# A nanobody against a DUF2283 domain-containing protein

The target, a DUF2283 domain-containing protein from Verrucomicrobiota: MKKETQKLIVHSSRPPVVEFDAEAMAVYVRFRPGKVARTVECEASSMHVAIDLNGRGDVLGIEAIGMQELVIEQLLAAARVETPKIDYSRARLIATGSLIPA

The starting nanobody: QVQLQESGGGLVQPGGSLRLSCAASGFTSVPKRMGWFRQAPGKEREFVAASYRRVDITNYADSVKGRFTISTDNAKNTVYLQMNSLNSGDTAVYYCAALVNFNSNYRSPSAWDYWGQGTQVTVSS

Folding the sequences together gives this model.
């Protein structure tokens, strides 16, 4: 079987944790905790996207740099990551830096 | 096994300059950030500078901004800290650190995954 389009898979149905780092213009969508063993970089025309994997190849999280607006479905498509059904209305959001001008 | 090896510390007069180096090896994935922390006697380890490895984004503690510059040489897998206009408040052990996981709290020492042994910088008054 040819693996020209490698599907990366989230094996957790839990709502993700979304971290914002305003200083780096970085967003991280964390589907599960774990030690990063490997990172896969994706070619995306409008942003830098990388997928963190554990030692078994399971997706831990997705990093996007240069994103002004997070649309999770768009990020999953750009990263070629497949998920089970997830209730994103329960996602936790964590931010550092100022999101409101002084 | 991951190793971070600092070098370039020493004794310098106020107003002087030093360049620290950190050679990195043994990573199975590229760290999200490389950075520098410092610890003066009797004080907590504090953030100095960090570089985001995938893009050209650098961050500094307010106390060193404009005087210190972090840079990288990816071909040598080395991170540098250029320290100019040094004063007695800069005396500390300087530690290289690597952050493999994403962590938005990177200014805290507790966020970082790997540490070097440290190199002493002493600014004599």
């Amino acid at each position: 079987m040819k693996k020209e389009t490698q599907k990366l898979i989230v094996h957790s149905s839990r709502p993700p944790v979304v971290e914002f780092d305003a200083e780096a213009m970085a967003v991280y969508v964390r589907f599960r905790p774990g030690k990063v063993a490997r990172t896969v970089e994706c070619e995306a025309s409008s942003m830098h996207v990388a997928i963190d994997l554990n030692g078994r190849g399971d997706v831990l999280g997705i990093e996007a740099i240069g994103m002004q607006e997070l649309v999770i479905e768009q990020l999953l498509a750009a990263a070629r990551v497949e998920t089970p059904k997830i209730d994103y209305s329960r996602a936790r959001l964590i931010a550092t830096g100022s999101l409101i001008p002084a | 096994q991951v190793q971070l090896q600092e070098s370039g510390g020493g004794l310098v007069q106020p107003g002087g300059s030093l360049r620290l180096s950190c050679a990195a090896s043994g990573f199975t994935s590229v760290p999200k950030r490389m950075g520098w922390f410092r610890q003066a006697p009797g004080k907590e380890r504090e953030f100095v500078a960090a570089s985001y490895r995938r893009v050209d984004i650098t961050n500094y503690a307010d106390s060193v901004k404009g005087r210190f510059t972090i840079s990288t040489d990816n071909a040598k897998n080395t991170v540098y800290l250029q320290m100019n206009s040094l004063n007695s408040g800069d005396t500390a052990v300087y530690y290289c650190a690597a952050l493999v996981n994403f962590n938005s709290n990177y200014r805290s020492p507790s966020a970082w995954d790997y540490w070097g042994q440290g190199t002493q910088v002493t600014v004599s008054s």

The site was largely acidic, with target Glu19, Asp21, Glu41, Asp52 and Glu63 on β-strands and Glu23 on a helix. Among them lay the less polar Ala24, Ala26, Tyr28 and Ile65, while Val36 and Thr96 sat in loops. Numbering is sequential along each chain and follows no antibody scheme.

All structures and binding outcomes here were predicted, and none was tested by experiment. Each mutant was compared with the parent, the best design up to that point, and its changes were carried forward only where stated. Every changed residue belonged to the binder.

## The binding loops and the acidic strands

The first mutant was Lys32Asn/Tyr52Asn. In CDR1, Lys32 had formed salt bridges with target Asp52 and Glu63; in CDR2, Tyr52 had packed against target Ala24, Glu63 and Ile65 and hydrogen-bonded to Glu63. The predicted effect on binding was a loss. No reliable pose emerged, perhaps because asparagine supplies neither lysine's charge nor tyrosine's broad surface.

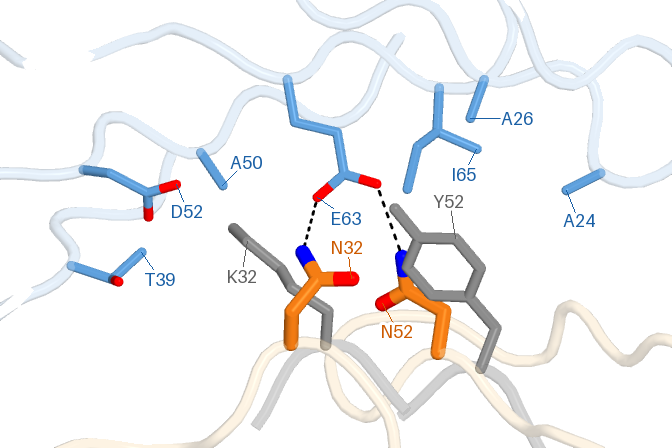
Lys32Asn/Tyr52Asn near target Ala24, Asp52, Glu63 and Ile65, with old side chains gray, new ones orange and target residues blue. Throughout, dashed lines are the polar contacts of just the one model drawn; the description keeps to bonds found in a majority of the models.

Leu99Gln/Asn103Ser altered CDR3, where Leu99 had no stable contact and Asn103 grazed target Glu19. These changes were expected to tighten binding, and the mutant became the parent. Neither position gained a contact, but binder Arg54 added a salt bridge to target Glu41 and packing against Ile65, while binder Asn59 replaced Arg107 as a partner of target Glu23. The benefit was probably indirect.

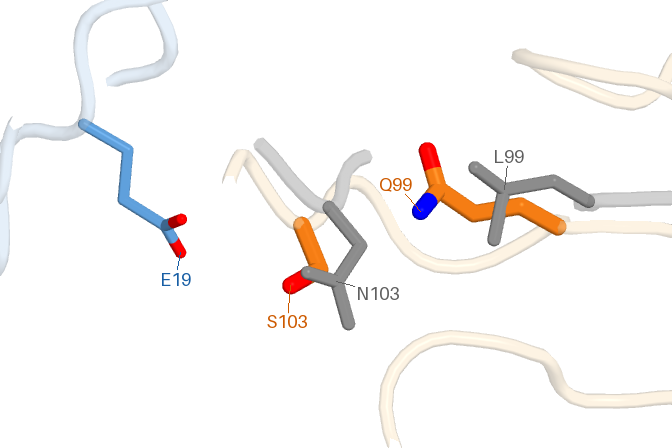
Leu99Gln/Asn103Ser with target Glu19.

In Arg53Ile/Phe102Met, Arg53 had paired with target Glu41, while Phe102 had rested on target Glu19, Ala26 and Tyr28, its backbone bonded to Arg30. Predicted binding worsened sharply, and the complex could not be modelled with confidence. The lost charge, the exchange of a flat ring for a flexible chain, or both could have been responsible.

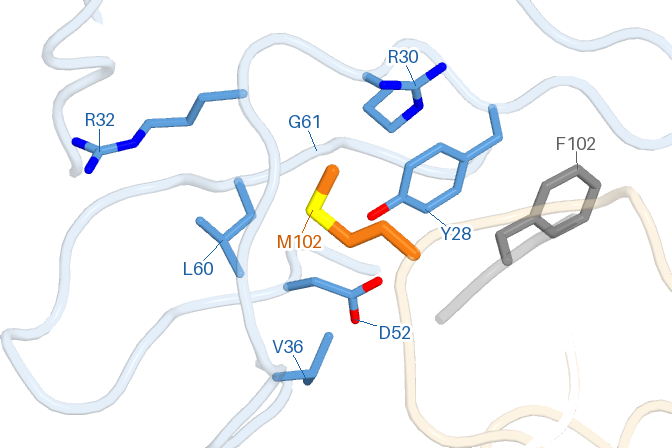
Phe102Met near target Tyr28, Arg30 and Val36.

Ser29Ile/Tyr52Arg/Ser104Lys/Tyr114Lys spanned all three loops. Ser29 had contacted target Arg38 and Thr39, Tyr52 the patch around target Ile65, and Ser104 had hydrogen-bonded to target Glu19 and Thr96; Tyr114 had no lasting contact. The mutant was predicted to grip far less firmly. In a shifted pose, Ile29 met target Ala37 and Arg52 paired with target Asp21 and Glu63, but neither new lysine engaged. Binder Lys32 and Arg33 lost their bridges to those same acids, suggesting that the added arginine merely displaced existing partners.

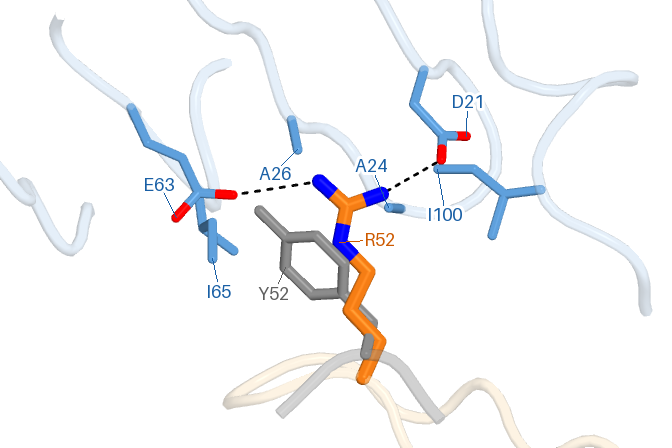
Tyr52Arg among target Asp21, Ala24, Glu63 and Ile65.

Ser104Arg/Tyr114Leu again replaced the serine bonded to target Glu19 and Thr96, along with the noncontacting tyrosine. The modelled interaction was greatly weakened. Arg104 leaned on target Thr96 but kept none of the hydrogen bonds, and Leu114 remained unengaged. A long side chain probably fitted poorly here, even beside a glutamate.

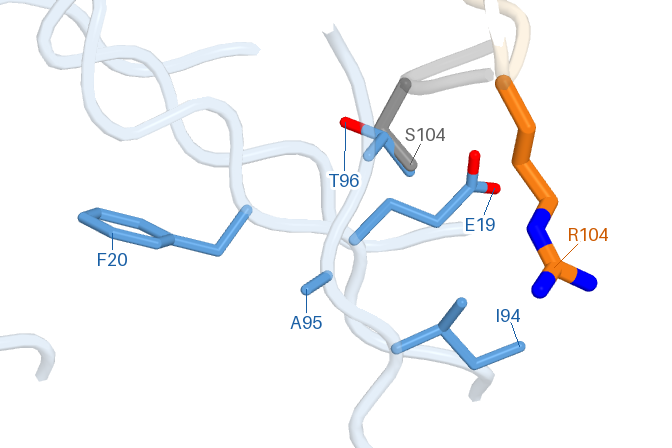
Ser104Arg beside target Glu19, Phe20 and Thr96.

## The rim and the aromatic contacts

In Ser29Asp/Ile57Ser, Ser29 had packed against target Arg38 and hydrogen-bonded to Thr39, while Ile57 of CDR2 had touched target Ala24. The prediction was a gain in binding, and this mutant became the parent. Asp29 packed against both its neighbors and bonded to the backbone of target Thr39. Ser57 still reached target Ala24, and binder Tyr52 added packing on target Glu63. An acid may have suited the vicinity of target Arg38, although no salt bridge appeared and neither change was tested alone.

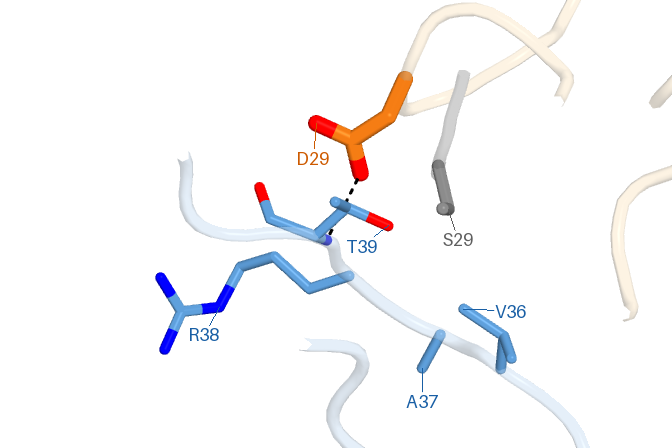
Ser29Asp beside target Ala37, Arg38 and Thr39.

Arg33Tyr/Phe102Met replaced the CDR1 arginine paired with target Asp21 and the ring lying on target Glu19 and Tyr28. The changes were expected to make binding much weaker. No dependable pose was found. Methionine at 102 had now fared badly with two different partners, casting suspicion on it, though both mutants also lost a salt bridge.

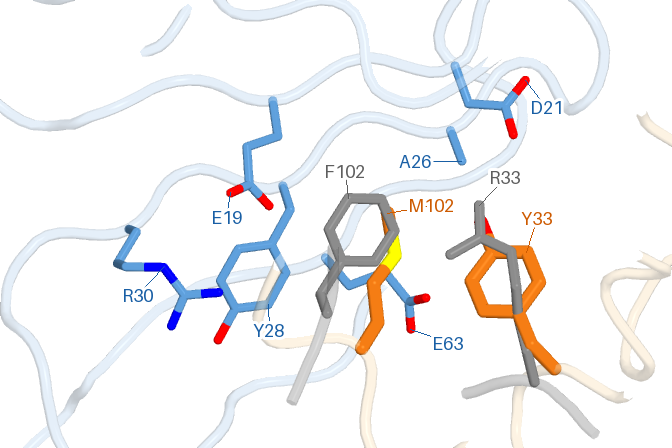
Arg33Tyr/Phe102Met near target Glu19, Asp21 and Tyr28.

In Asp56Gly/Asn105Asp, Asp56 had made no persistent contact, and the backbone of Asn105 had bonded to target Thr96. Computed binding worsened. Asp105 only brushed that threonine, and binder Ser57 and Val100 lost their packing on target Ala24 and Val36, respectively. Glycine may have loosened CDR2, but the contacts did not settle the cause.

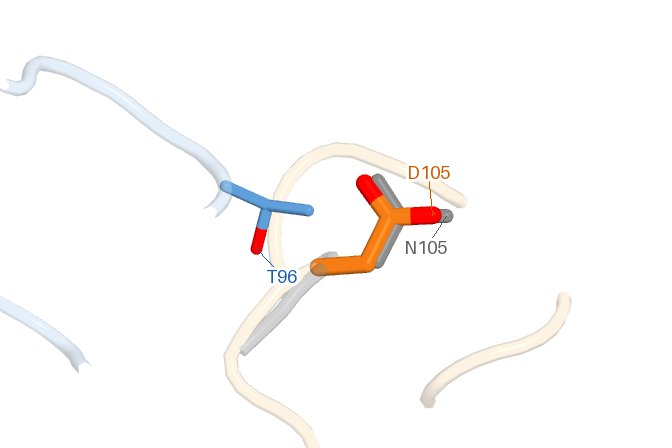
Asn105Asp beside target Thr96.

Phe102Ser/Ser103Thr/Asn105Asp/Tyr106Thr rewrote much of CDR3. Phe102 had covered target Glu19 and Tyr28, Ser103 had grazed Glu19, and Asn105 and Tyr106 had bonded to target Thr96 and Glu23, respectively. The resulting binder was predicted to hold the target far less firmly. It had no trustworthy pose, plausibly because small polar residues could not replace two aromatic rings.

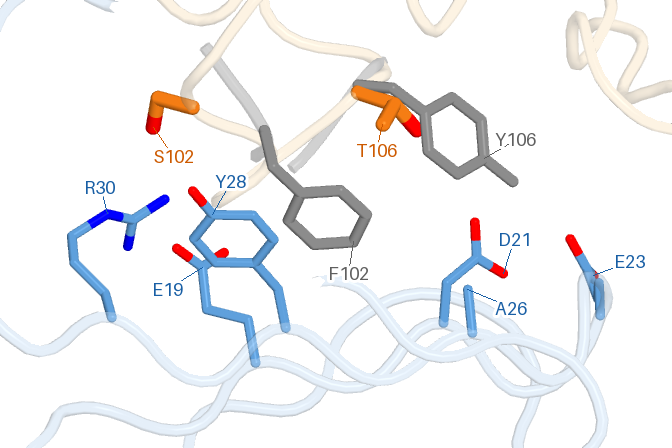
Phe102Ser/Tyr106Thr, laid onto the parent's pose, near target Glu19, Glu23 and Tyr28.

## CDR2 and its neighbors

In Arg54Phe/Ser103Pro, Arg54 had bridged target Glu41 and Glu63 and packed on Ile65, whereas Ser103 had scarcely met target Glu19. The predicted interaction was severely weakened, leaving no credible pose. Phenylalanine cannot pair with acids, and proline may also have distorted CDR3.

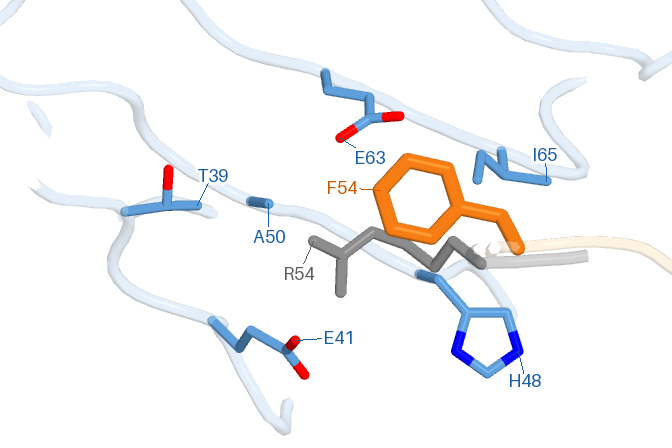
Arg54Phe, laid onto the parent's pose, among target Glu41, His48, Glu63 and Ile65.

Val55Asn/Asn105Asp changed a valine that had packed on target Ile65 and the asparagine bonded to target Thr96. Predicted binding was essentially unchanged, and the parent was retained. Asn55 kept the packing and added a hydrogen bond to the backbone of target Ala24, while Asp105 lost contact. The two effects may have cancelled, or both may have been small.

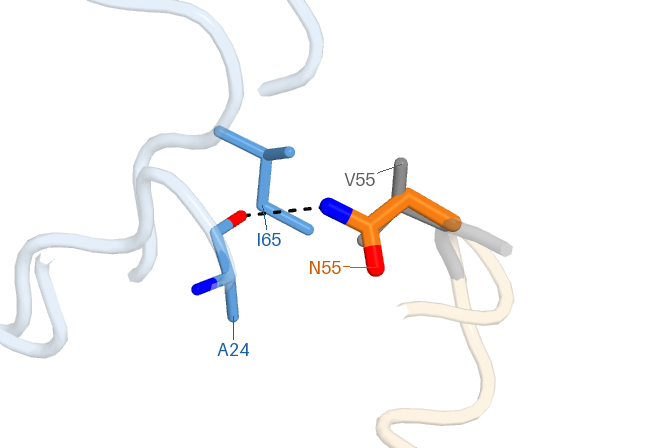
Val55Asn with target Ala24 and Ile65.

Arg54Tyr/Ser103Tyr again replaced the arginine between target Glu41 and Glu63 and the serine near target Glu19. This pair was expected to weaken binding. Tyr54 packed on target Glu63 and Ile65, and Tyr103 on target Arg30, but the new packing apparently did not repay the lost salt bridges.

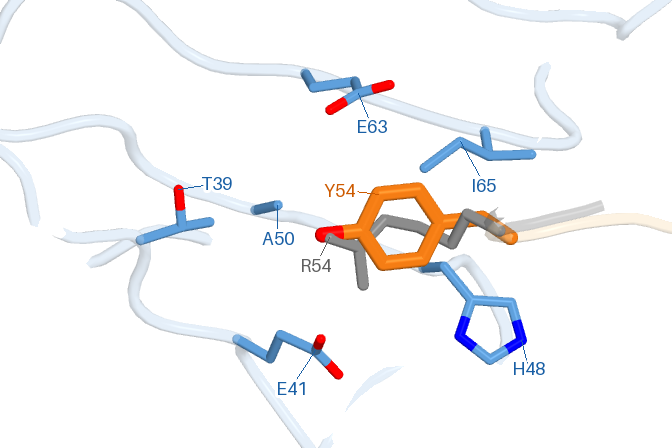
Arg54Tyr among target Glu41, His48, Glu63 and Ile65.

Lys32Asn/Phe102Val removed the lysine paired with target Asp52 and Glu63 and the ring on target Glu19 and Tyr28. Modelled binding deteriorated greatly, and no pose could be assigned with confidence. Valine is hydrophobic but probably too short to cover that surface, although the missing charge might also explain the result.

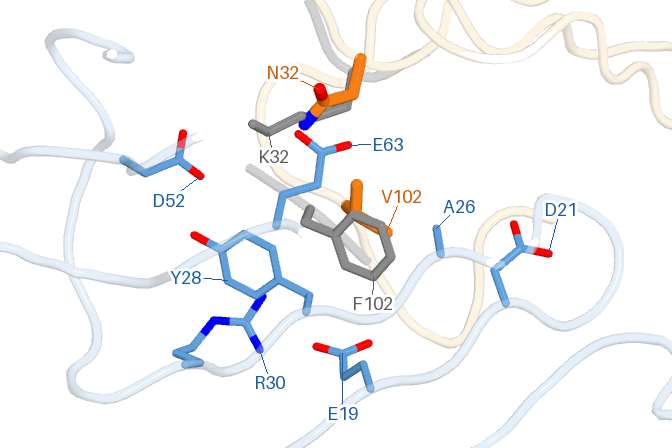
Lys32Asn/Phe102Val, laid onto the parent's pose, near target Glu19, Tyr28, Asp52 and Glu63.

In Tyr52Lys/Asn59Leu, Tyr52 had packed on target Ala24, Ala26, Glu63 and Ile65 while bonding to Glu63, and Asn59 had lightly touched target Glu23. The predicted grip was far weaker, with no reliable pose. Like arginine before it, lysine seemed a poor substitute for the ring, despite the nearby acids.

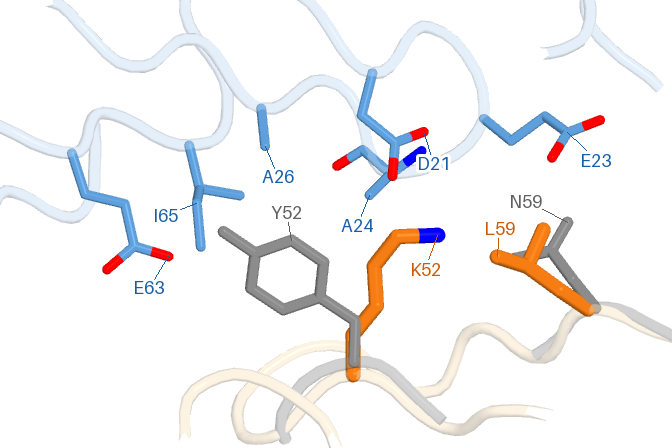
Tyr52Lys/Asn59Leu, laid onto the parent's pose, near target Glu23, Ala24, Glu63 and Ile65.

## CDR3 and the flanking loops

Tyr52Leu/Asn59Phe/Ser104Asp/Tyr106Phe altered the same two CDR2 residues, plus Ser104, bonded to target Glu19 and Thr96, and Tyr106, bonded to target Glu23. The computed interaction was much weakened. The pose shifted, and Leu52 retained only target Ile65. Both new phenylalanines packed on target Glu23, Asp104 made only glancing contacts, and binder Asp29 lost its hold. Removing three hydroxyls and placing an acid near target Glu19 probably both contributed.

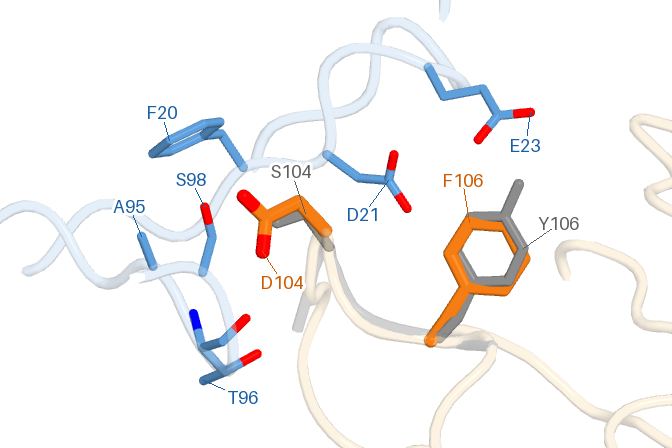
Ser104Asp/Tyr106Phe near target Asp21, Glu23 and Thr96, with the parent laid onto the new pose.

In Lys32Arg/Ser104Gly, Lys32 had bridged target Asp52 and Glu63, and Ser104 had bonded to target Glu19 and Thr96 through both backbone and side chain. The prediction was a large loss of binding. Arg32 kept both bridges, and Gly104 kept the backbone bonds and added one to target Gly97. The missing hydroxyl or greater flexibility may have mattered, but the surviving contacts left the size of the loss unexplained.

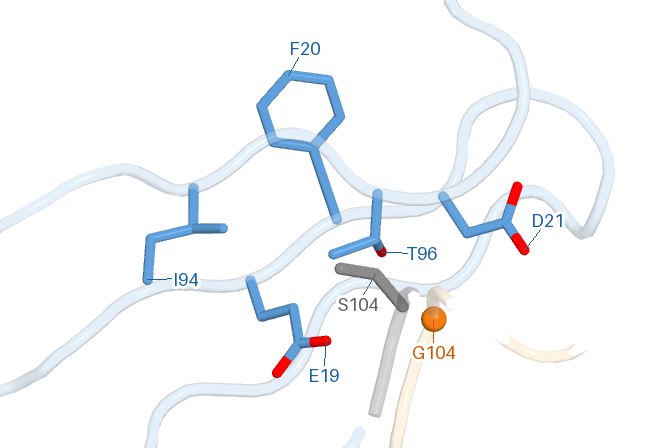
Ser104Gly beside target Glu19, Asp21 and Thr96.

In Phe27Ser/Pro31Ile/Val55Ser/Asn101Gln, the two CDR1 residues had made no stable contact, Val55 had packed on target Ile65, and Asn101 had bonded to the backbone of target Val36. The changes were expected to tighten binding, and the mutant became the parent. Ser55 bonded to the backbone of target Ala24, while the longer Gln101 bonded to those of target Gly34 and Val36. Ser27 and Ile31 made no steady contact, but binder Val30 now packed on target Val36 and Arg38. These additions apparently outweighed Lys32's lost bridge to target Glu63 and Asp29's lost packing, though no single change could be credited.

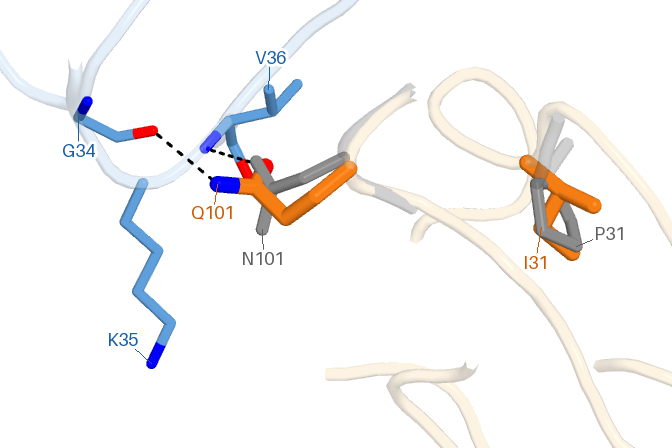
Pro31Ile/Asn101Gln with target Gly34, Lys35 and Val36.

Tyr52Asn/Phe102Asp replaced the rings lying on target Ala24, Ala26, Glu63 and Ile65 and on target Glu19, Ala26 and Tyr28, respectively. Predicted binding worsened drastically, and no convincing pose remained. Both packing surfaces were gone, and the aspartate was probably repelled by target Glu19.

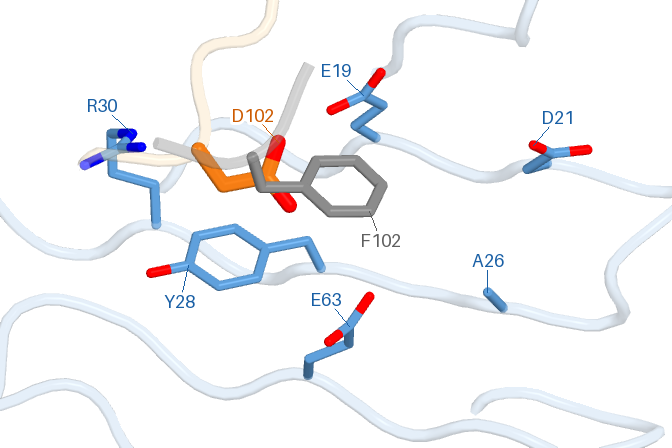
Phe102Asp near target Glu19, Ala26 and Tyr28.

## The interface as a whole

The best design carried Phe27Ser/Ser29Asp/Pro31Ile/Val55Ser/Ile57Ser/Leu99Gln/Asn101Gln/Asn103Ser. Its interface was modelled with confidence, and it was predicted to bind far better than the starting nanobody.

Its sequence: QVQLQESGGGLVQPGGSLRLSCAASGSTDVIKRMGWFRQAPGKEREFVAASYRRSDSTNYADSVKGRFTISTDNAKNTVYLQMNSLNSGDTAVYYCAAQVQFSSNYRSPSAWDYWGQGTQVTVSS

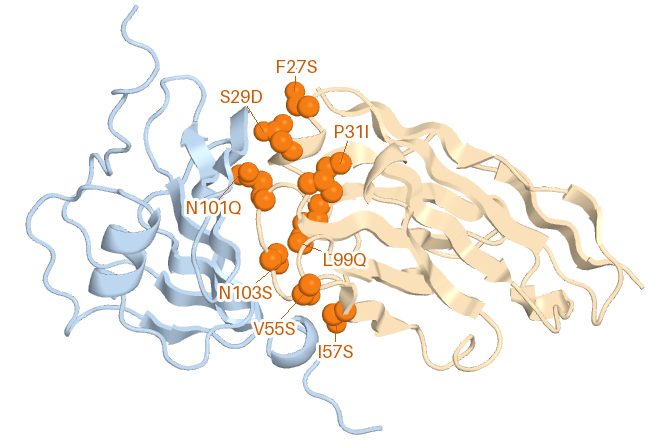
The final complex, with the target pale blue, the binder pale orange and side chains that differ from the start as orange spheres.

The predictions favored a core of aromatic rings and well-placed positive charges. Binder Tyr52 covered target Ala24, Ala26 and Ile65 and bonded to Glu63, while binder Phe102 covered target Glu19, Ala26 and Tyr28. Binder Lys32 paired with target Asp52, Arg33 with Asp21, and Arg54 with Glu41 and Glu63. Hydroxyls on binder Ser104 and Tyr106 met target Glu19 and Glu23. Every mutant altering these positions fared worse, although each carried several changes, so the individual roles remained inferences.

At the rim, the predictions favored polar side chains that reached the target's backbone: binder Asp29 to Thr39, Ser55 to Ala24, Ser57 to Glu23, and Gln101 to Gly34 and Val36. They argued against replacing either core ring, exchanging the salt-bridging residues for neutral ones, or substituting Ser104. Even on this acidic target, extra positive charge at binder positions 52 and 104 brought no predicted advantage.